Researcher: The target is small ribosomal subunit protein bS20 from Spirochaetia: MANIKSSKKDSRRIERRRELNRPQKTRLRTLQKKILKLVAENKLEEARETFRSYTTYLDRAGKRNLIHHRQADRKKSRMALFLNKAANGQSA

The starting binder is an antibody Fv, numbered sequentially along each chain: VH: QVQLLQGGAGLLKPSETLSLTCAVYGGSLSGYSISWIRQPPGKGLEWIGEILVGVIRLYNPSLESRISISVDTSKNQVFLRVRFVTAADTAVYFCSGLDLLNDDDDDIVIWGQGTMVTVSS VL: DIVMTQSPLSLPVTPGEPASISCRSSQSLSFKDGLAGLVWYLQKPGQAPHLLIYLVSNRASGVPGRFSGSGSGTDFTLKISRVEVEDVGVYYCMQGTDLPDTFGQGTKLEIK

Predicted starting complex, target first:
Amino acid sequence: MANIKSSKKDSRRIERRRELNRPQKTRLRTLQKKILKLVAENKLEEARETFRSYTTYLDRAGKRNLIHHRQADRKKSRMALFLNKAANGQSA
Amino acid sequence: QVQLLQGGAGLLKPSETLSLTCAVYGGSLSGYSISWIRQPPGKGLEWIGEILVGVIRLYNPSLESRISISVDTSKNQVFLRVRFVTAADTAVYFCSGLDLLNDDDDDIVIWGQGTMVTVSS
Amino acid sequence: DIVMTQSPLSLPVTPGEPASISCRSSQSLSFKDGLAGLVWYLQKPGQAPHLLIYLVSNRASGVPGRFSGSGSGTDFTLKISRVEVEDVGVYYCMQGTDLPDTFGQGTKLEIK
Repeated sequence: MANIKSSKKDSRRIERRRELNRPQKTRLRTLQKKILKLVAENKLEEARETFRSYTTYLDRAGKRNLIHHRQADRKKSRMALFLNKAANGQSA
Repeated sequence: QVQLLQGGAGLLKPSETLSLTCAVYGGSLSGYSISWIRQPPGKGLEWIGEILVGVIRLYNPSLESRISISVDTSKNQVFLRVRFVTAADTAVYFCSGLDLLNDDDDDIVIWGQGTMVTVSS
Repeated sequence: DIVMTQSPLSLPVTPGEPASISCRSSQSLSFKDGLAGLVWYLQKPGQAPHLLIYLVSNRASGVPGRFSGSGSGTDFTLKISRVEVEDVGVYYCMQGTDLPDTFGQGTKLEIK
């Protein structure tokens, strides 16, 4: 009886956490894809603006523990490096 | 777990065209920036170029006139061609993938097994 | 092209001792907000290279904590706090800040 109730509580807690996180993770993916689309269209200034929004959102997600802050930092760094490389390649 | 599997011809004569493949296994090619890197026997590494499907294609300026990197999204494959090869093109050729879109913390950079290419002198 | 210069090129070490590998670039690798496109790879004998450190100091997943990267501008360092036998191979720094990507000559770490 106690084990059944404890398992049920764990399942509800896990599902509630997933529901709260879903819109936030979808937004992150949308911003990532927007940055890549803007780079493909050679709209680097708009890509940089979108990147600023992306970093702001990642910082908020890290502070709210929606993702681990080390993961948030890695995502920012990977995209920043990519954008720098794309800018150098396109200017050449 | 995503893997890169390499294929293509390994023995060439001078002036021939080198053609290599890099197949993405266990994931989508669209999530990766794929680089080609080569290593002559007993020597260091040289970056050849890079592709992110629909976004960028970059070449080493020293090789740009002779190389092309292309993709077949239906086969989940990236291709490297090097025209007019010489003995200087003898090397192990690697493809390497940078994961830009994956939410996992696993392997953000992955490497293929390498393909030895020998150009007869 | 940015020239990447490694020192030493050969590094014999007794297991348990620390090791340090220097990488110097011919121009600054800084690109945004103090970020630099400096990467460290290890190529073990008979294998493809694998990622150790990216953006100067970030350890890749699965890389032991005994590895650390530091530096800025043109001077970068990879440190191994206590070398283990499995650490043998050739260590490469690479810059991805400016085209083309360029590698150091490699540092061969061996057990003496």

Where do they meet?

Modeller: Mainly along the target's C-terminal helical stretch. Hydrophobic binder residues cover target Leu36, Leu81 and Phe82, while acidic ones pair with target Arg29, Arg74, Lys75 and Lys85. All structures and binding effects here are computed predictions, without experimental measurement.

Researcher: What does heavy-chain p.Leu100Ile + light-chain p.Gly37Ile do?

Modeller: The modelled interaction gets weaker. Originally, heavy-chain Leu100 rests against target Phe82, and light-chain Gly37 grazes target Leu81. Branching near the backbone may crowd either spot, but no reliable pose emerges to show it.

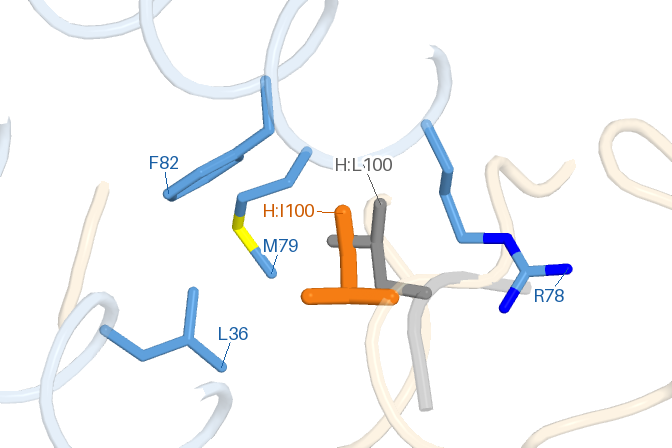
Heavy-chain p.Leu100Ile is shown with the old side chain gray, the new orange, and target Leu36, Arg78, Met79 and Phe82 blue. Throughout, dashed lines are the polar contacts of just the one model drawn; the text follows the consensus of the predictions, so the two can differ.

Researcher: And light-chain p.Phe31Arg?

Modeller: It is predicted to be harmful. The CDR-L1 phenylalanine covers target Ala80, Leu81 and Asn84. Arginine's placement is uncertain, but its charge probably suits this largely nonpolar patch poorly.

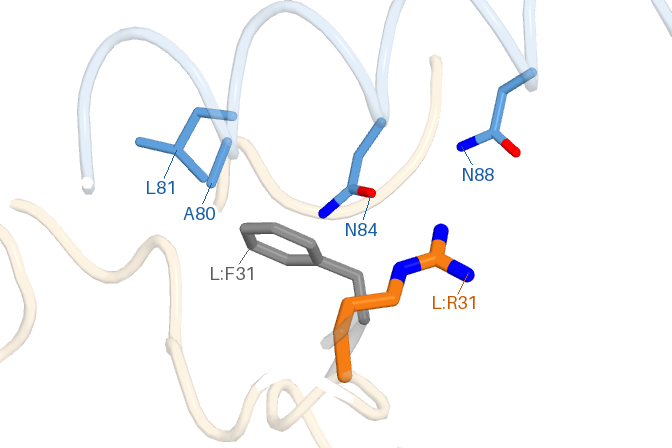
Light-chain p.Phe31Arg is shown with target Ala80, Leu81 and Asn84.

Researcher: What about heavy-chain p.Ile56Phe + p.Asp105Gln with light-chain p.Arg59Val + p.Gly96Trp?

Modeller: The combination is computed to be very unfavorable. It removes heavy-chain Asp105's salt bridge to target Arg74 and enlarges both heavy-chain Ile56, against target Phe82, and light-chain Gly96, near target Leu81. Light-chain Arg59 has no stable contact. Without a dependable pose, the cause stays open.

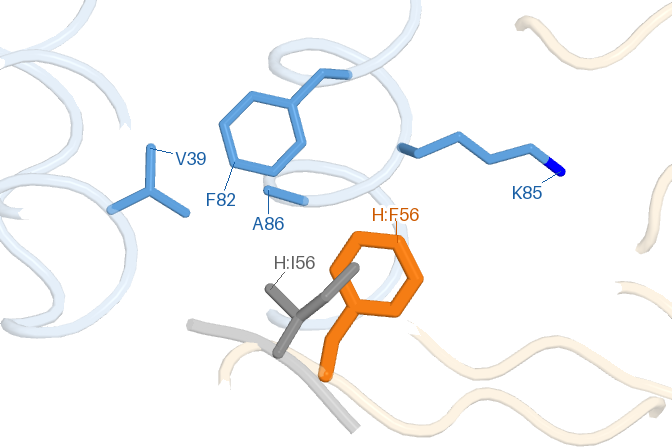
Heavy-chain p.Ile56Phe is shown with target Val39, Phe82 and Lys85.

Researcher: How does heavy-chain p.Asn102Tyr fare with light-chain p.Phe31Ser + p.Arg59Gln + p.Asp98Gln?

Modeller: The modelled interaction weakens, so the start remains the best design so far. Beforehand, heavy-chain Asn102 has a backbone hydrogen bond with target Lys75, and light-chain Asp98 brushes target Asn88. The new arrangement is unresolved, though serine may be too small to cover target Leu81.

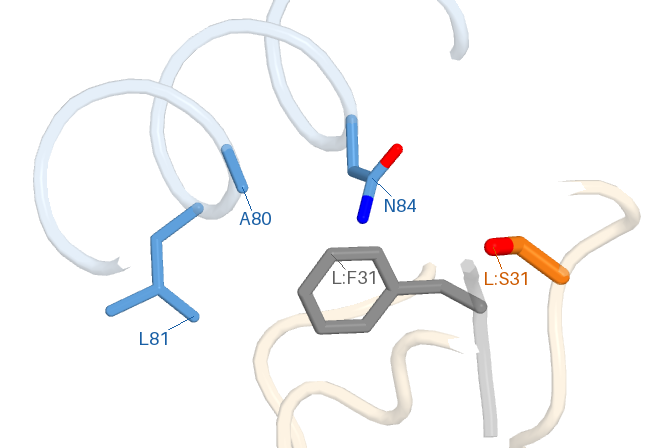
Light-chain p.Phe31Ser is shown with target Ala80, Leu81 and Asn84.

Researcher: And heavy-chain p.Arg57Thr + p.Leu58Asn?

Modeller: The pair is predicted to be helpful and is carried forward. In CDR-H2, threonine brushes target Gln90, where arginine has no lasting contact. Asparagine trades leucine's packing against target Lys85 and Gly89 for light touches extending to Gln90. Small polar residues may suit this target loop. Meanwhile, heavy-chain Val53 gains contact with target Phe82 as heavy-chain Val55 and Ile56 lose it.

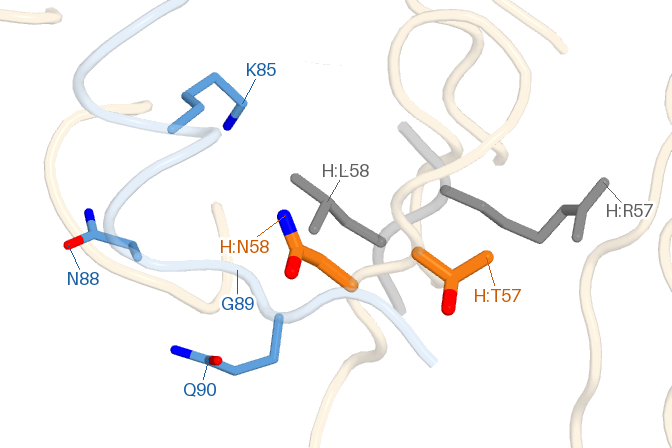
Heavy-chain p.Arg57Thr + p.Leu58Asn is shown with target Lys85, Asn88, Gly89 and Gln90.

Researcher: What does heavy-chain p.Leu52Met + light-chain p.Gly96Trp do?

Modeller: The modelled interaction gets much weaker. The leucine lies against target Phe82, Lys85 and Ala86, and the glycine skims target Leu81 and Lys85. Either replacement may fit poorly, but the structure is too uncertain to say.

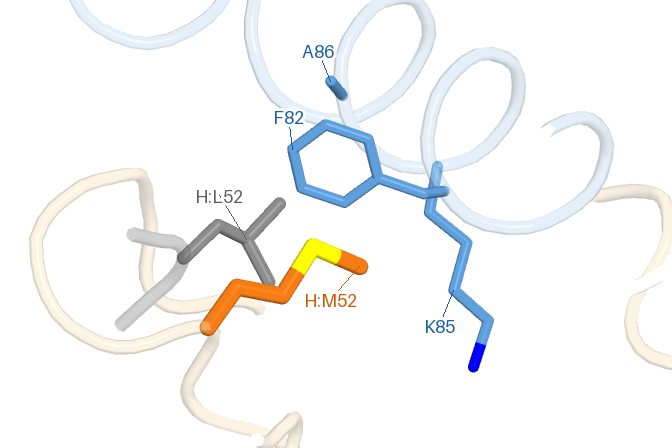
Heavy-chain p.Leu52Met is shown with target Phe82, Lys85 and Ala86.

Researcher: And heavy-chain p.Leu101Val + light-chain p.Leu35Lys?

Modeller: That is predicted to be very harmful. Heavy-chain Leu101 covers target Gln32, Lys33 and Leu36, while light-chain Leu35 meets target Ser77. Shortening one and charging the other could spoil this packing, although no trustworthy pose results.

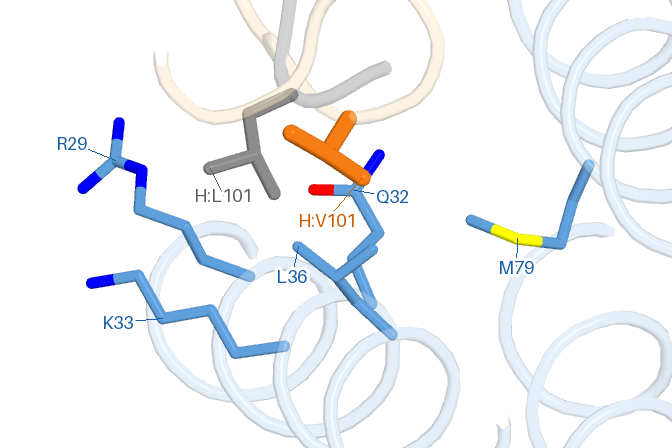
Heavy-chain p.Leu101Val is shown with target Gln32, Lys33 and Leu36.

Researcher: What about heavy-chain p.Asp107Glu with light-chain p.Phe31Leu + p.Asn58Gly + p.Leu99Ser?

Modeller: The modelled interaction gets stronger, making this the best design so far. The CDR-H3 glutamate forms a salt bridge to target Arg78, plausibly through its longer reach. Light-chain Leu31 retains phenylalanine's contacts, while light-chain positions 58 and 99 give up packing against target Arg74 and Asn88, respectively. No single change can take the credit.

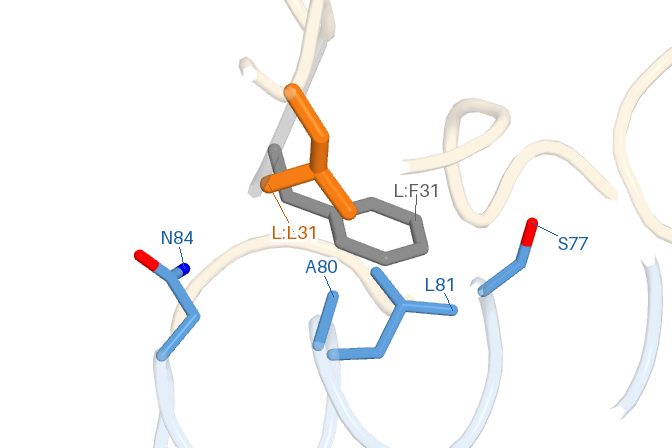
Light-chain p.Phe31Leu is shown with target Ala80, Leu81 and Asn84, the old binder overlaid on the new pose.

Researcher: How does heavy-chain p.Asn102Asp + light-chain p.Asp101Glu fare?

Modeller: It is computed to be strongly unfavorable. The light-chain glutamate still pairs with target Lys85. Heavy-chain residue 102 exchanges hydrogen bonds with target Arg74 for a salt bridge to target Arg78, but the binder shifts and heavy-chain Glu107 loses its own bridge there. The two acids may compete for one arginine.

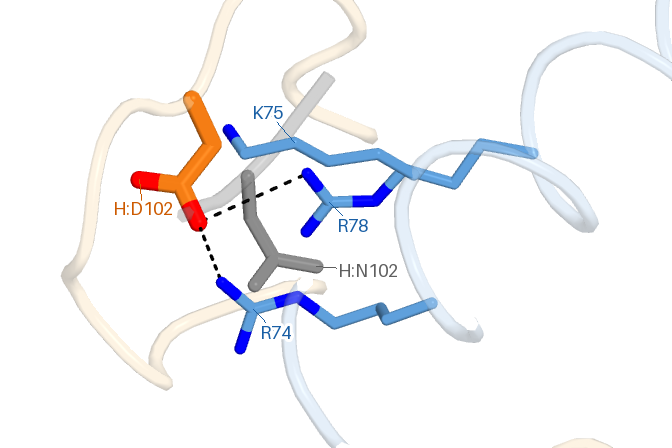
Heavy-chain p.Asn102Asp is shown with target Arg74, Lys75 and Arg78.

Researcher: And heavy-chain p.Val55Met?

Modeller: This change is computed to be favorable and is kept. Valine contacts target Val39 and Phe82, whereas methionine lies against target Ala40 and makes a backbone-to-backbone hydrogen bond with target Ala92. Heavy-chain Leu52 also gains packing against target Lys85 and Ala86. Despite some losses elsewhere, the longer, flexible side chain may help CDR-H2 settle along the target's tail.

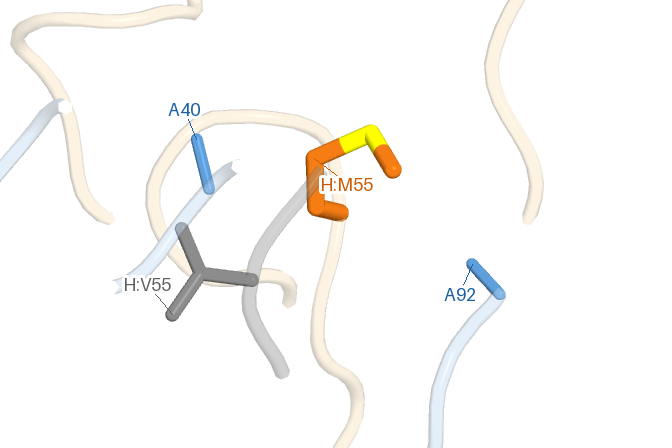
Heavy-chain p.Val55Met is shown with target Ala40 and Ala92, the old binder overlaid on the new pose.

Researcher: What does light-chain p.Gly37Val do?

Modeller: It makes the modelled interaction much weaker. Valine presses on target Leu81, which glycine only grazes, but light-chain Leu31 loses that contact and light-chain Leu35 loses contacts with target Arg74 and Ser77. Added bulk here seems to displace the rest of CDR-L1.

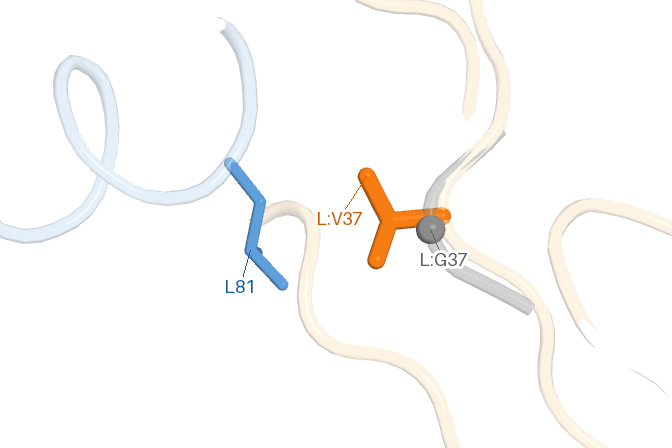
Light-chain p.Gly37Val is shown with target Leu81, the old binder overlaid on the new pose.

Researcher: And heavy-chain p.Asp104Ser?

Modeller: It is predicted to be harmless, with no clear gain, so aspartate stays. Both side chains only brush target Gln71 and Lys75, and aspartate also skims target Arg78, suggesting that this charge contributes little.

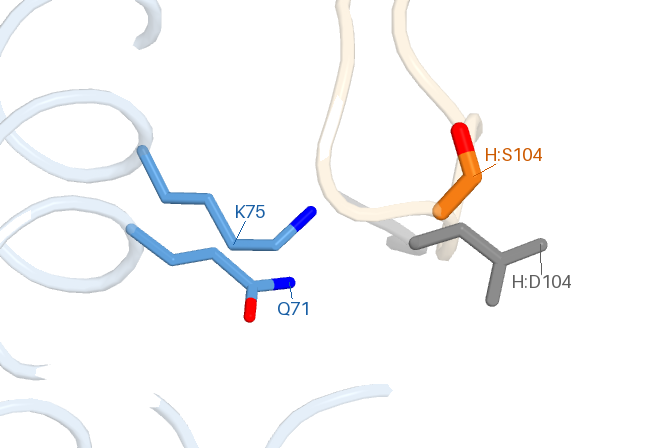
Heavy-chain p.Asp104Ser is shown with target Gln71 and Lys75.

Researcher: What about light-chain p.Leu31Glu + p.Leu35Asn + p.Gly96Tyr + p.Asp101Gln?

Modeller: Together they are computed to be unfavorable. Glutamate abandons leucine's packing against target Ser77 and Leu81, and glutamine cannot keep the salt bridge to target Lys85. Asparagine hydrogen-bonds to target Ser77 and tyrosine meets target Leu81, apparently without compensating.

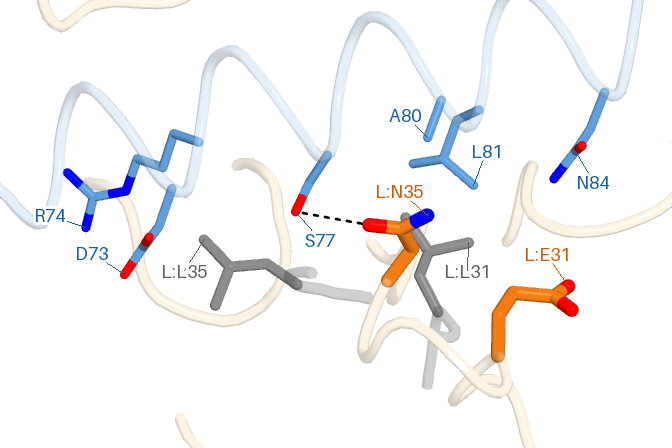
Light-chain p.Leu31Glu + p.Leu35Asn is shown with target Asp73, Arg74, Ser77 and Leu81.

Researcher: And heavy-chain p.Leu52Asp + p.Asp105Lys with light-chain p.Gly58Gln + p.Asp101Tyr?

Modeller: The modelled interaction becomes far weaker. The changes put charge beside target Phe82, reverse a charge at target Gln71, add bulk near target Arg74 and remove a partner of target Lys85. Any could matter, since the binder cannot be placed reliably.

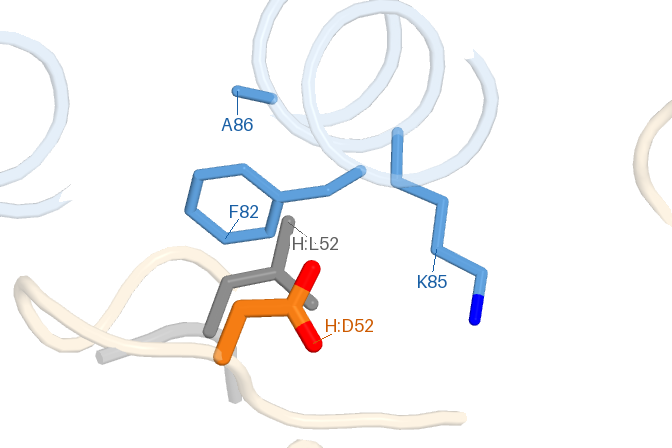
Heavy-chain p.Leu52Asp is shown with target Phe82, Lys85 and Ala86.

Researcher: How does heavy-chain p.Glu50Trp + p.Asp105Lys fare?

Modeller: It is predicted to be very harmful. The glutamate forms a salt bridge with target Lys85, and the aspartate rests against target Gln71. The new geometry is unclear, but losing acids plausibly costs attraction to this basic surface.

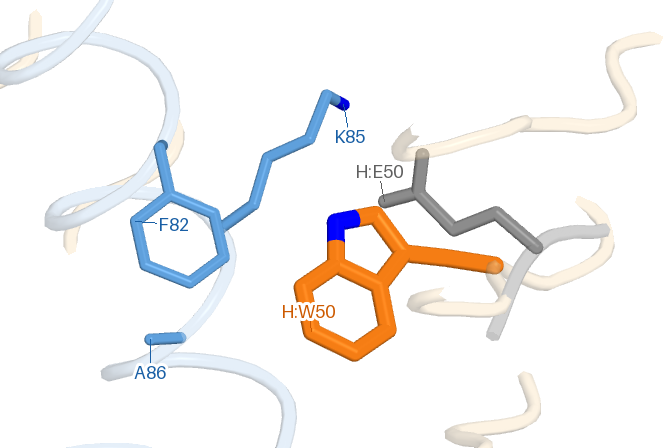
Heavy-chain p.Glu50Trp is shown with target Phe82, Lys85 and Ala86.

Researcher: What does heavy-chain p.Ile56Trp do?

Modeller: The computed effect is strongly unfavorable. Tryptophan keeps isoleucine's contacts with target Ala86 and Gly89 and adds target Phe82 and Lys85. However, the binder moves, heavy-chain Leu52 loses target Lys85 and Ala86, and heavy-chain Val53 loses target Leu36. The large ring appears to gain contact at its neighbors' expense.

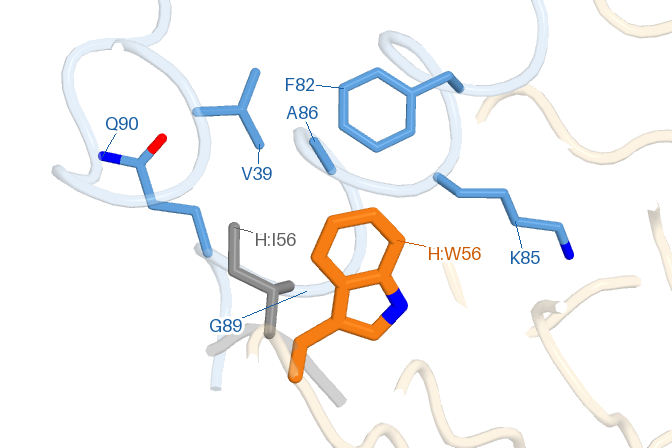
Heavy-chain p.Ile56Trp is shown with target Phe82, Lys85, Ala86 and Gly89.

Researcher: And heavy-chain p.Glu107Asp + light-chain p.Gly37Tyr?

Modeller: The modelled interaction gets weaker. The shortened acid loses what is now only a faint contact with target Arg78. Tyrosine meets target Leu81, while light-chain Leu35 loses the same contacts as with valine at position 37, again suggesting crowding.

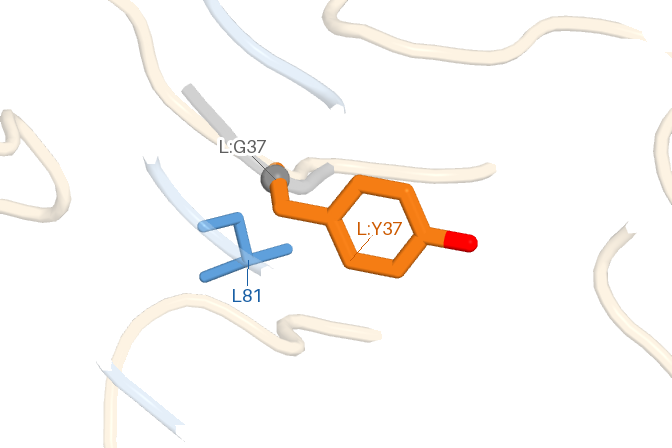
Light-chain p.Gly37Tyr is shown with target Leu81.

Researcher: What about heavy-chain p.Leu52Val + light-chain p.Thr97Ser?

Modeller: The pair is predicted to be harmful. Valine loses leucine's contacts with target Phe82, Lys85 and Ala86, and serine only grazes target Leu81, where threonine packs. Heavy-chain Met55 replaces heavy-chain Val53 against target Leu36 and Phe82, which apparently does not offset the shorter side chains.

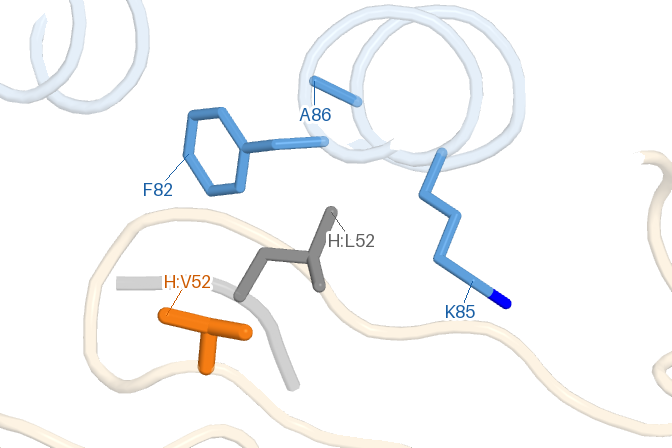
Heavy-chain p.Leu52Val is shown with target Phe82, Lys85 and Ala86.

Researcher: Which design is best overall?

Modeller: The one carrying heavy-chain p.Val55Met + p.Arg57Thr + p.Leu58Asn + p.Asp107Glu and light-chain p.Phe31Leu + p.Asn58Gly + p.Leu99Ser. Its modelled interaction is much stronger than the starting design's, and its interface is confidently predicted.

Its sequence is: VH: QVQLLQGGAGLLKPSETLSLTCAVYGGSLSGYSISWIRQPPGKGLEWIGEILVGMITNYNPSLESRISISVDTSKNQVFLRVRFVTAADTAVYFCSGLDLLNDDDDEIVIWGQGTMVTVSS VL: DIVMTQSPLSLPVTPGEPASISCRSSQSLSLKDGLAGLVWYLQKPGQAPHLLIYLVSGRASGVPGRFSGSGSGTDFTLKISRVEVEDVGVYYCMQGTDSPDTFGQGTKLEIK

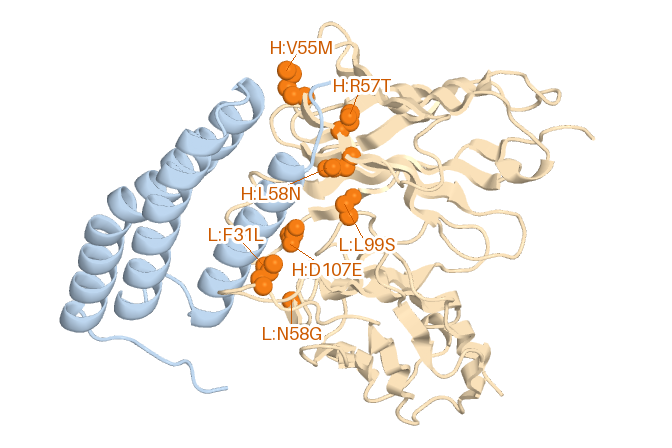
The whole final complex shows the target pale blue, the binder pale orange, and side chains differing from the start as orange spheres.

Researcher: What does this target want from a binder?

Modeller: The predictions favor medium-sized hydrophobic side chains on its helices. Heavy-chain Leu52, Val53, Leu100 and Leu101 cover the patch around target Leu36 and Phe82, and heavy-chain Met55, the only gain isolated by a single change, reaches target Ala40. Light-chain Leu31 and Leu35 line the target from Asp73 to Leu81.

They also favor well-placed acids: heavy-chain Glu50 and light-chain Asp101 at target Lys85, and heavy-chain Asp103 at target Arg29. Small polar residues appear to suit the tail, where heavy-chain Thr57 and Asn58 hydrogen-bond to the backbone of target Gln90 and Gly89.

They disfavor bulk at light-chain Gly37, tryptophan at heavy-chain 56 and charge at light-chain 31. Replacing heavy-chain Leu52, enlarging light-chain Gly96 or removing the acids at target Lys85 also looks costly, though only combined changes support that. In these models, an added contact is no assurance of stronger binding, because it may displace existing ones.